Designing a minibinder for Bacillus subtilis YozC

The target is YozC, an uncharacterized protein from Bacillus subtilis.

Target sequence: MIHKNWLEKETIKKVKCVQTNAKKYIVNRVLTPGKEYEVKNETEEFLFVVDNTNKVGGYYKEYFEEM

Starting binder sequence: SRAERELDEAILFLGDLARKLPPATSARLEKALDGYDSVSVLSALQKMVKMVFLTDDSPKETARKLRKLAKEVTDSNVKEIAEVFAKALENQ

Backbone model:
């Protein structure tokens, strides 16, 4: 499984979830408003964070604010 | 390589959608996605990521587009993934 090593990557920064109902999808099953998340990678559209399942997922940047 | 990194990202995004769906559906999608580690299907997977995450289409409209993609592709594995995603989004 190619993406299994993403948890072991150096954390780039931390971000705080501020909402879970934005853009196309509601993500309240895997992110909690007010909780901080470790960012493992970033693209133009997405932050890749270790979510509530302890796996790395790609999420719209609108769910978060910088700390 | 660049192609391998882009494949990892596409697989991660599609697996991420699977985790947001009801458990029975998510397990099926995660199993189907776990079998891919070839760059030969990268373009089709990136197209699915764009359809699922980067358009304003509703889940139902996304499902219709995924089924259209499934009819157009020749790779049976890509076809199956597109159809499983389409079914999952329709049942949302």
């Amino acid at each position: 499984m190619i993406h299994k090593n993403w948890l072991e990557k150096e954390t780039i920064k931390k971000v705080k979830c501020v909402q879970t109902n934005a853009k196309k999808y509601i993500v309240n099953r895997v992110l909690t408003p007010g909780k901080e998340y470790e960012v493992k990678n970033e693209t133009e559209e997405f932050l890749f964070v270790v979510d509530n399942t302890n796996k790395v997922g790609g999420y719209y940047k609108e769910y978060f604010e910088e700390m | 390589s660049r192609a391998e990194r882009e494949l990892d990202e596409a697989i991660l995004f599609l697996g991420d959608l699977a985790r947001k769906l009801p458990p029975a559906t998510s397990a099926r999608l995660e199993k189907a996605l776990d079998g891919y580690d070839s760059v030969s299907v990268l373009s089709a997977l990136q197209k699915m990521v764009k359809m699922v995450f980067l358009t304003d289409d509703s889940p139902k409209e996304t499902a219709r587009k995924l089924r259209k993609l499934a009819k157009e592709v020749t790779d049976s594995n890509v076809k199956e993934i597109a159809e499983v995603f389409a079914k999952a989004l329709e049942n949302q």

Every structure and binding outcome described here is a computational prediction, not a measurement.

Round 1. The binder changes D16->K/L89->M leave predicted binding as poor as before. One reverses a charge in helix 1, and the other swaps hydrophobic side chains in helix 5. Neither design can be placed reliably on the target, so there are no contacts to compare. The starting sequence remains the incumbent, the design on which the next changes are made.

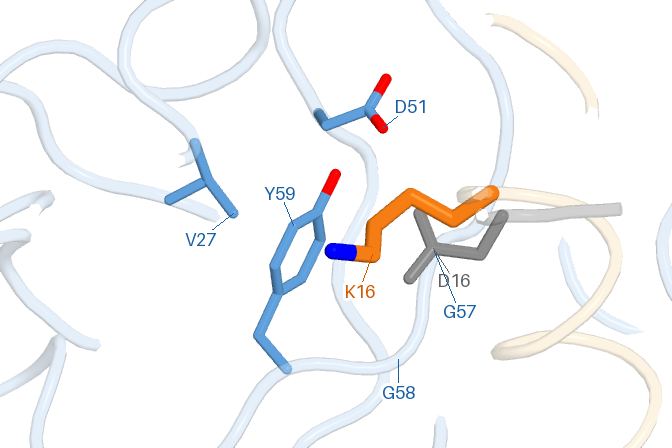
Binder change D16->K, with the old side chain in gray, the new one in orange, and target residues V27, D51, G57, G58 and Y59 in blue. These views use one predicted model apiece and draw its polar contacts as dashes; a bond that most other predictions lack is treated as absent in the text.

Round 2. With F13->I/K20->I/V52->L, predicted affinity rises sharply, and this design becomes the incumbent. A well-defined complex now appears. In binder helix 1, I13 rests against target F46, F48 and G58, while I20 meets target V27 and V30 and hydrogen-bonds through its backbone to target R29. In helix 3, the backbone of L52 bonds to target K24 and Y25. Isoleucine plausibly suits the valine patch better than charged lysine does, but no single change can be given the credit.

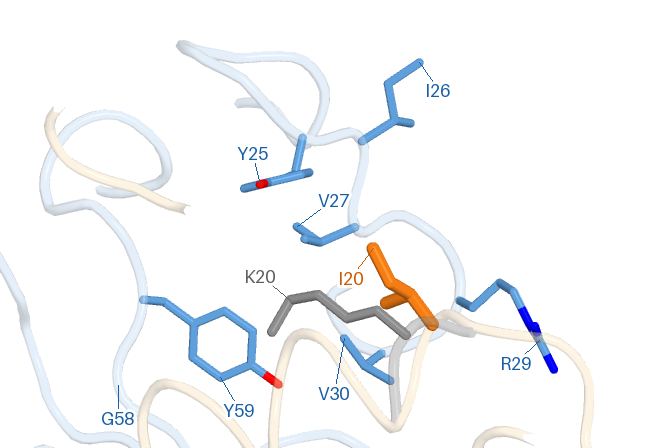
Binder change K20->I among target residues including Y25, V27, R29 and V30.

Round 3. E9->Q/L52->W is strongly disfavored by the calculation. In the incumbent, E9 on helix 1 hydrogen-bonds to target N41 and lies against target F48, while L52 holds target K24 and Y25 through its backbone. The variant has no dependable placement, and either the lost charge or the bulky tryptophan could be responsible.

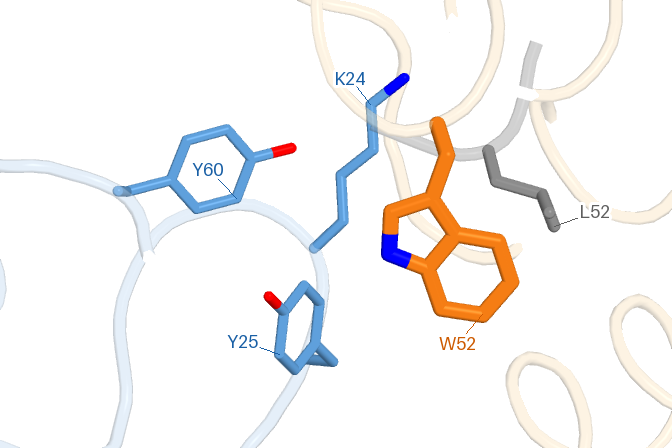
Binder change L52->W beside target K24, Y25 and Y60.

Round 4. The variant L21->M/L52->R is expected to be a much weaker binder. The incumbent's L21, in the loop after helix 1, offers a backbone hydrogen bond to target R29. With methionine there and a charged arginine at binder position 52, the model no longer settles on a binding arrangement. This round alone cannot separate the two effects.

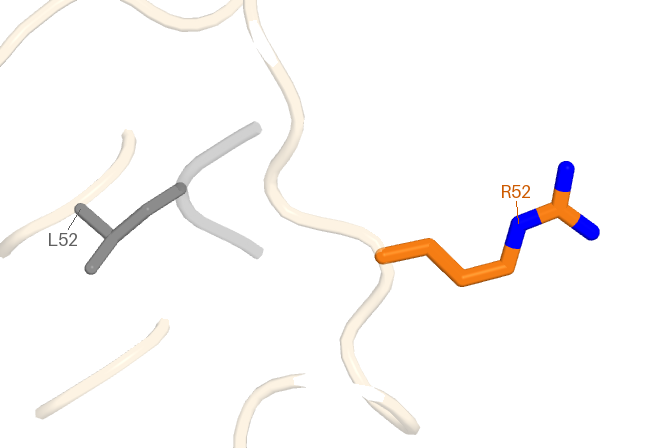
Binder change L52->R, with the old binder laid onto the new pose.

Round 5. I13->P/D16->G/I20->S comes out about level in the prediction, and the incumbent stays. Binder P13 keeps isoleucine's contacts with target F46, F48 and G58. G16 gives up aspartate's hydrogen bond to the target G58 backbone, and S20 retains target V27 but loses V30 and R29. New contacts, such as binder L7 with target I2, may compensate, or the three changes may offset one another.

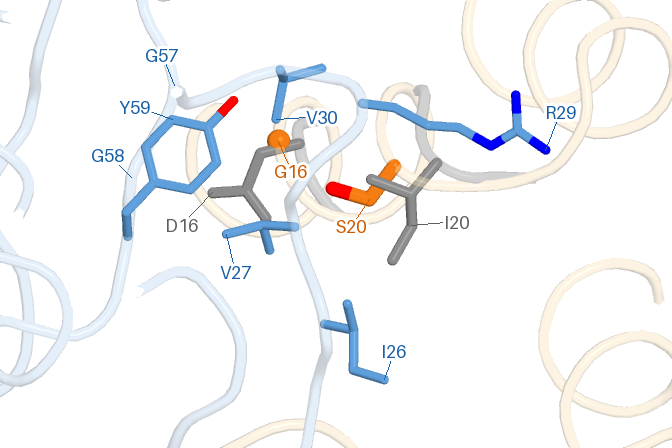
Binder changes I20->S and D16->G near target residues including V27, V30, G58 and Y59.

Round 6. L21->M alone leaves predicted affinity essentially unchanged and is not kept. The bond to target R29 survives, as one might expect when the binder's backbone supplies it. This suggests that the large drop in round 4 owes more to L52->R.

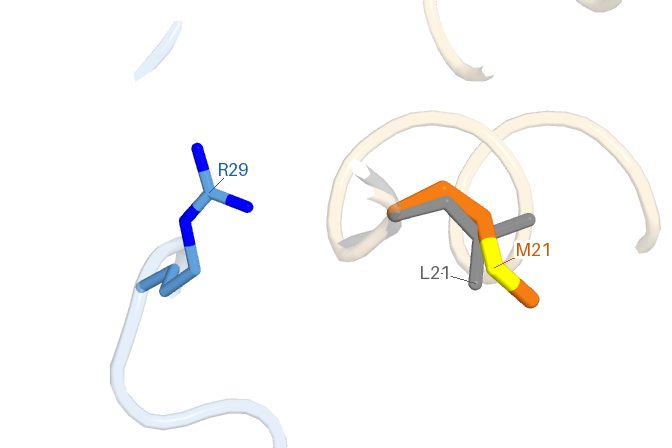
Binder change L21->M next to target R29.

Round 7. Predicted affinity falls steeply with I11->Y/L52->Q. The incumbent's I11, on helix 1, makes a hydrophobic contact with target I2, and its L52 bonds to target K24 and Y25. Both replacements are more polar, and tyrosine is also larger, but the modelled complex is too uncertain to show which matters.

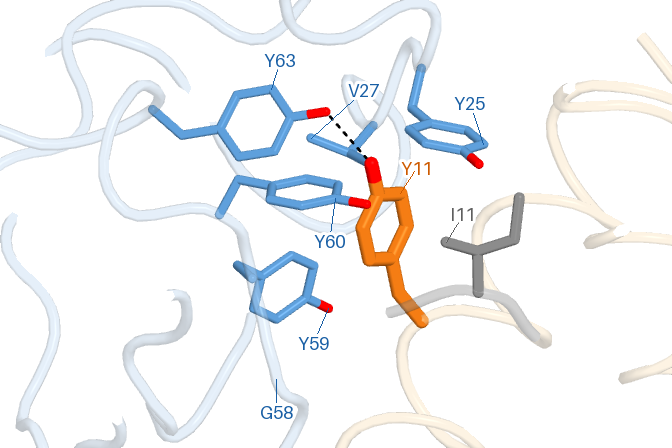
Binder change I11->Y, with the old binder laid onto the new pose, near target residues including Y25, Y59, Y60 and Y63.

Round 8. L17->F/L21->D comes out far behind in the prediction. Before the changes, binder L17 in helix 1 leans on target Y25, and L21 bonds to target R29; afterward, no trustworthy placement remains. Phenylalanine may crowd the tyrosine, or aspartate may unsettle a loop that accepts both leucine and methionine.

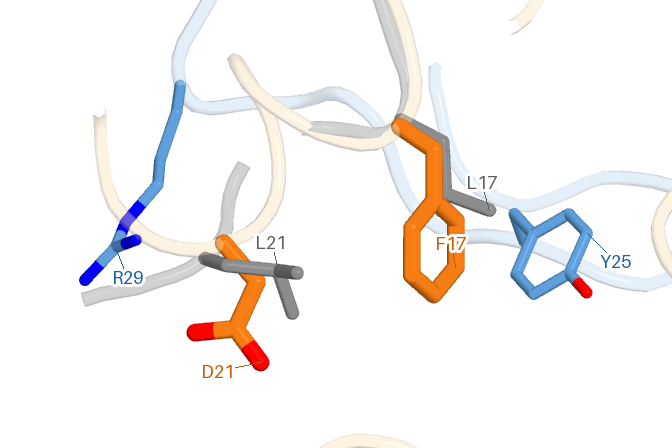
Binder changes L17->F and L21->D with target Y25 and R29.

Round 9. D16->M/L52->Y is predicted to diminish binding greatly. Binder M16 lies against target Y25 and Y59 but lacks aspartate's bond to the G58 backbone. Binder Y52 keeps the backbone bond to target K24 and loses the one to Y25, and binder L17 also parts from that tyrosine. A disturbed fit around target Y25 is a reasonable explanation, though either change could cause it.

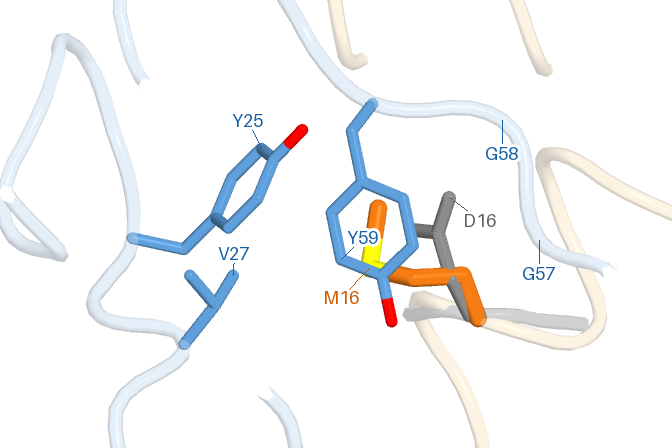
Binder change D16->M amid target Y25, V27, G57, G58 and Y59.

Round 10. The single change L12->V makes predicted affinity fall a long way. From helix 1, binder L12 reaches target I2, W6, F48 and V56 and forms a backbone-to-backbone hydrogen bond with G58. Valine keeps only F48 among these partners, touching target H3 and G57 instead, and binder D8 loses its hold on target W6. Shorter and branched closer to the backbone, valine probably cannot fill this hydrophobic site.

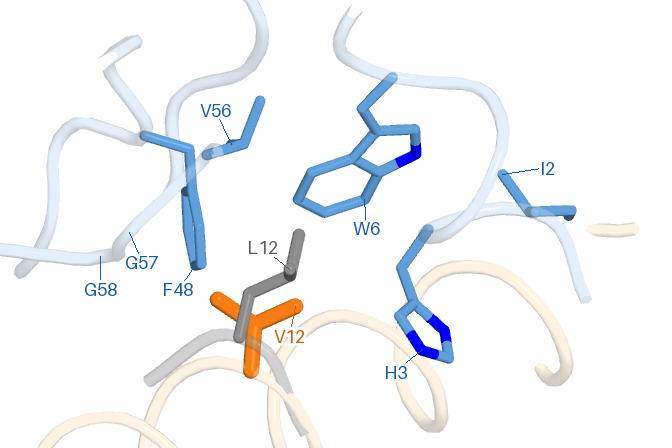
Binder change L12->V surrounded by target residues including I2, W6, F48, V56 and G58.

Round 11. D16->G on its own comes out slightly ahead in the prediction and is carried forward. Aspartate's bond to the target G58 backbone disappears, and glycine only grazes target Y59. Further along the helix, binder D8 gains contact with target H3, and binder E9 with target T43. Removing the side chain may let helix 1 settle a little differently, although some other contacts are lost.

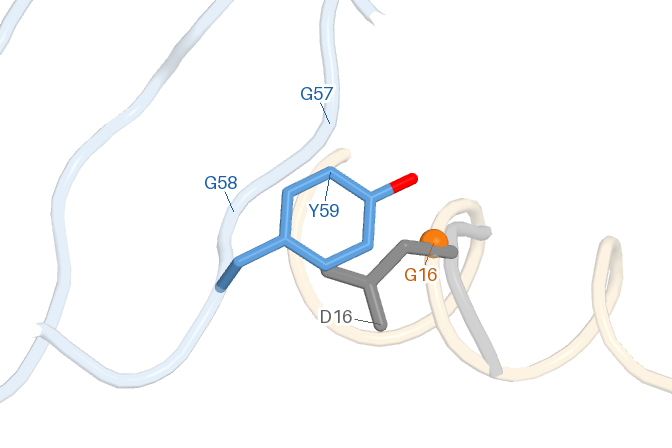
Binder change D16->G opposite target G57, G58 and Y59.

Round 12. L21->M, now on the G16 incumbent, makes no appreciable difference to predicted binding. The backbone bond to target R29 again persists. Elsewhere, binder D8 gains a hydrogen bond to target H3, while binder D34 loses a salt bridge with target K4. Leucine stays.

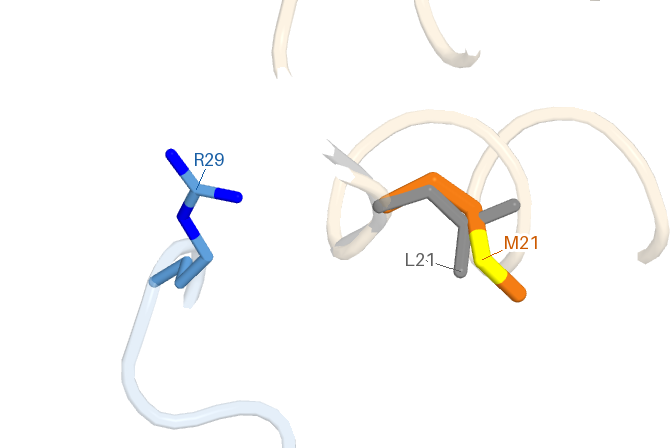
Binder change L21->M alongside target R29.

Round 13. The calculation neither favors nor disfavors L21->M/M51->I, so the incumbent holds. Binder position 21 still bonds to target R29, and position 51 in helix 3 still bonds to target K24. Both use their backbones, which may explain why similar hydrophobic side chains can stand in.

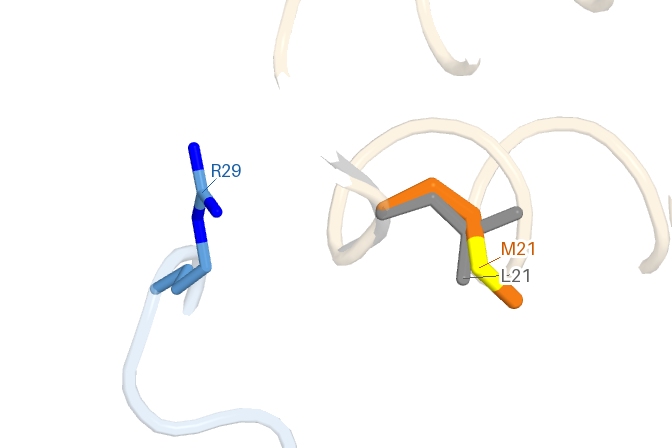
Binder change L21->M shown with target R29.

Round 14. I13->L/G16->I/T55->D is expected to give a weaker binder. L13 preserves the contacts with target F46, F48 and G58, and loop residue D55 preserves the backbone bond to target K24. Where glycine made little contact, I16 presses on target G57 and Y59, and the contacts with target H3 and T43 gained in round 11 vanish. Isoleucine may nudge the helix back, but its effect is not isolated.

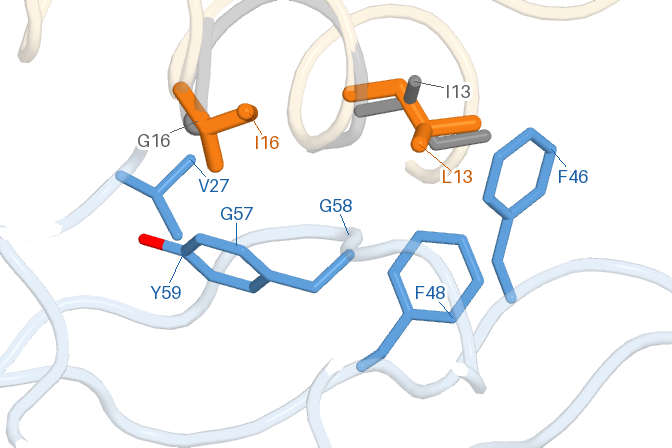
Binder changes I13->L and G16->I facing target residues including F46, F48, G57 and Y59.

Round 15. I11->L/Y36->I is predicted to boost binding slightly, and both changes join the incumbent. Binder position 11 shifts its contact from target H3 to M1. In a binder loop, Y36 only brushes target M1 and H3, whereas I36 forms a backbone-to-backbone hydrogen bond with M1. The pair seems to improve the fit around the target's N-terminus, with each change's share unknown.

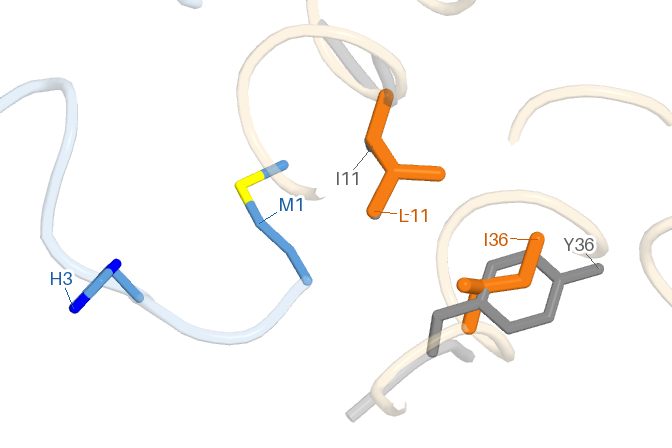
Binder changes I11->L and Y36->I by target M1 and H3.

Round 16. Predicted affinity holds steady with D57->E, which is not adopted. This binder loop position sits at the edge of the interface, skimming target K24 with either side chain. Lengthening the acid by one carbon creates no salt bridge.

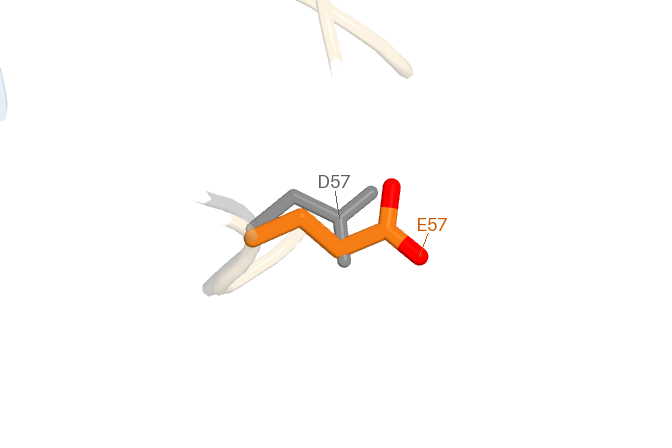
Binder change D57->E, with no target residue near enough to be drawn.

Round 17. I20->S/D37->S/L52->R is disfavored by the calculation. Binder I20 covers target Y25, V27 and V30, but serine reaches only V27. Loop position 37 stays in marginal contact with target M1 and I2. Binder R52 does find a place this time, lying along target K24 and Y25 and bonding to the K24 backbone, while binder M51 loses its bond to K24. Since S20 is tolerated in round 5's combination, arginine is a plausible contributor, though not a proven one.

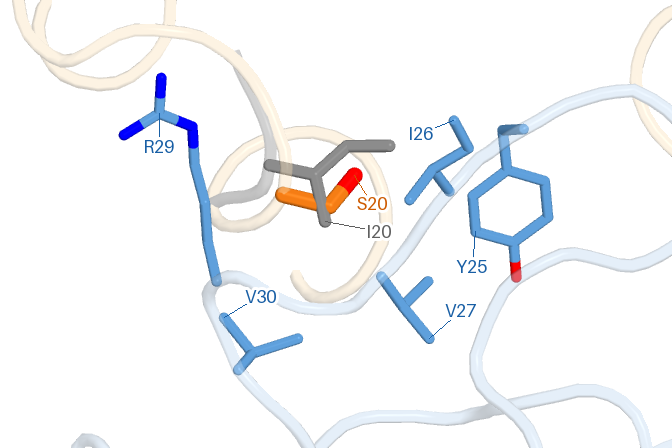
Binder change I20->S near target Y25, I26, V27, R29 and V30.

Round 18. E9->S roughly ties with the incumbent in the prediction and is set aside. Serine still touches target F48 but gives up glutamate's hydrogen bond to N41 and contact with T43. These may be dispensable, or gains such as a salt bridge between binder D37 and target K4 may balance them.

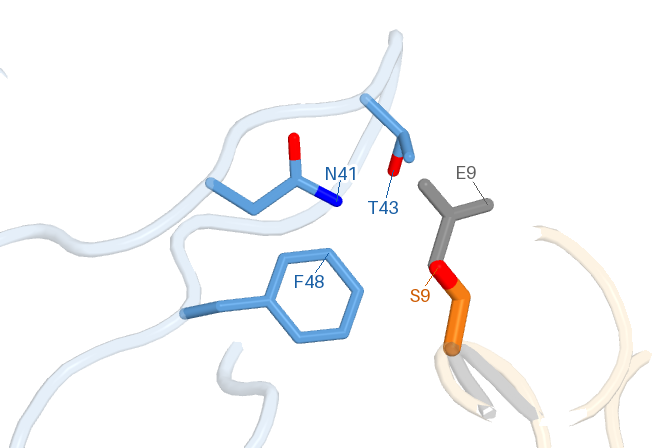
Binder change E9->S with target N41, T43 and F48.

The best design overall is the incumbent from round 15, carrying I11->L/F13->I/D16->G/K20->I/Y36->I/V52->L. It has a confidently modelled interface and is expected to be a far stronger binder than the start.

Final binder sequence: SRAERELDEALLILGGLARILPPATSARLEKALDGIDSVSVLSALQKMVKMLFLTDDSPKETARKLRKLAKEVTDSNVKEIAEVFAKALENQ

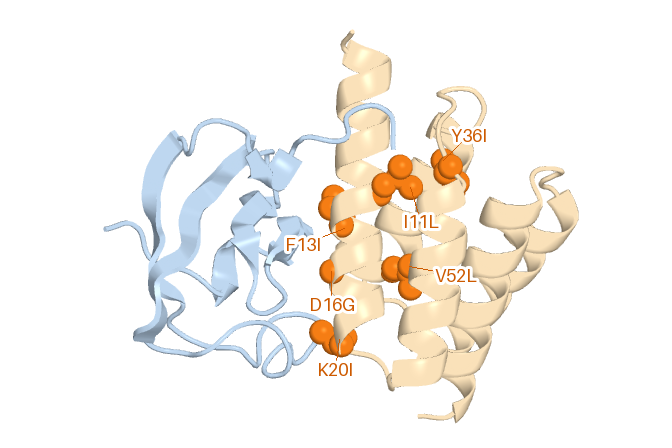
The whole final complex, with the target in pale blue, the binder in pale orange, and side chains that differ from the start as orange spheres.

The predictions favor a binder that lays aliphatic side chains from helix 1 across YozC's hydrophobic surface. The clearest case is leucine at binder position 12, against target M1, W6, F48 and V56, where even valine is strongly disfavored. Binder I13, on target F46 and F48, and I20, on target Y25, V27 and V30, arrive with L52 in the largest predicted gain, although proline at 13 and serine at 20 are tolerated together with G16. Glycine is slightly preferred over aspartate at position 16, and the L11/I36 pair at target M1 adds a little.

On helix 3, the predictions favor leucine at position 52, beside binder F53 and L54, which both contact target F46. Polar contacts complete the modelled interface: binder D8 hydrogen-bonds to target H3 and W6, and binder R19 and E30 form salt bridges with target D51 and K55, respectively. None of these three binder residues is varied, so their importance is untested. Binder positions 9, 21, 51 and 57 accept serine, methionine, isoleucine and glutamate, respectively, with little predicted effect.

The calculations argue against shortening binder L12 and against aromatic, polar or charged replacements for L52, all of which come out behind, though always alongside other changes. The L17->F/L21->D pair is also disfavored, as are the combinations that put methionine or isoleucine at binder position 16.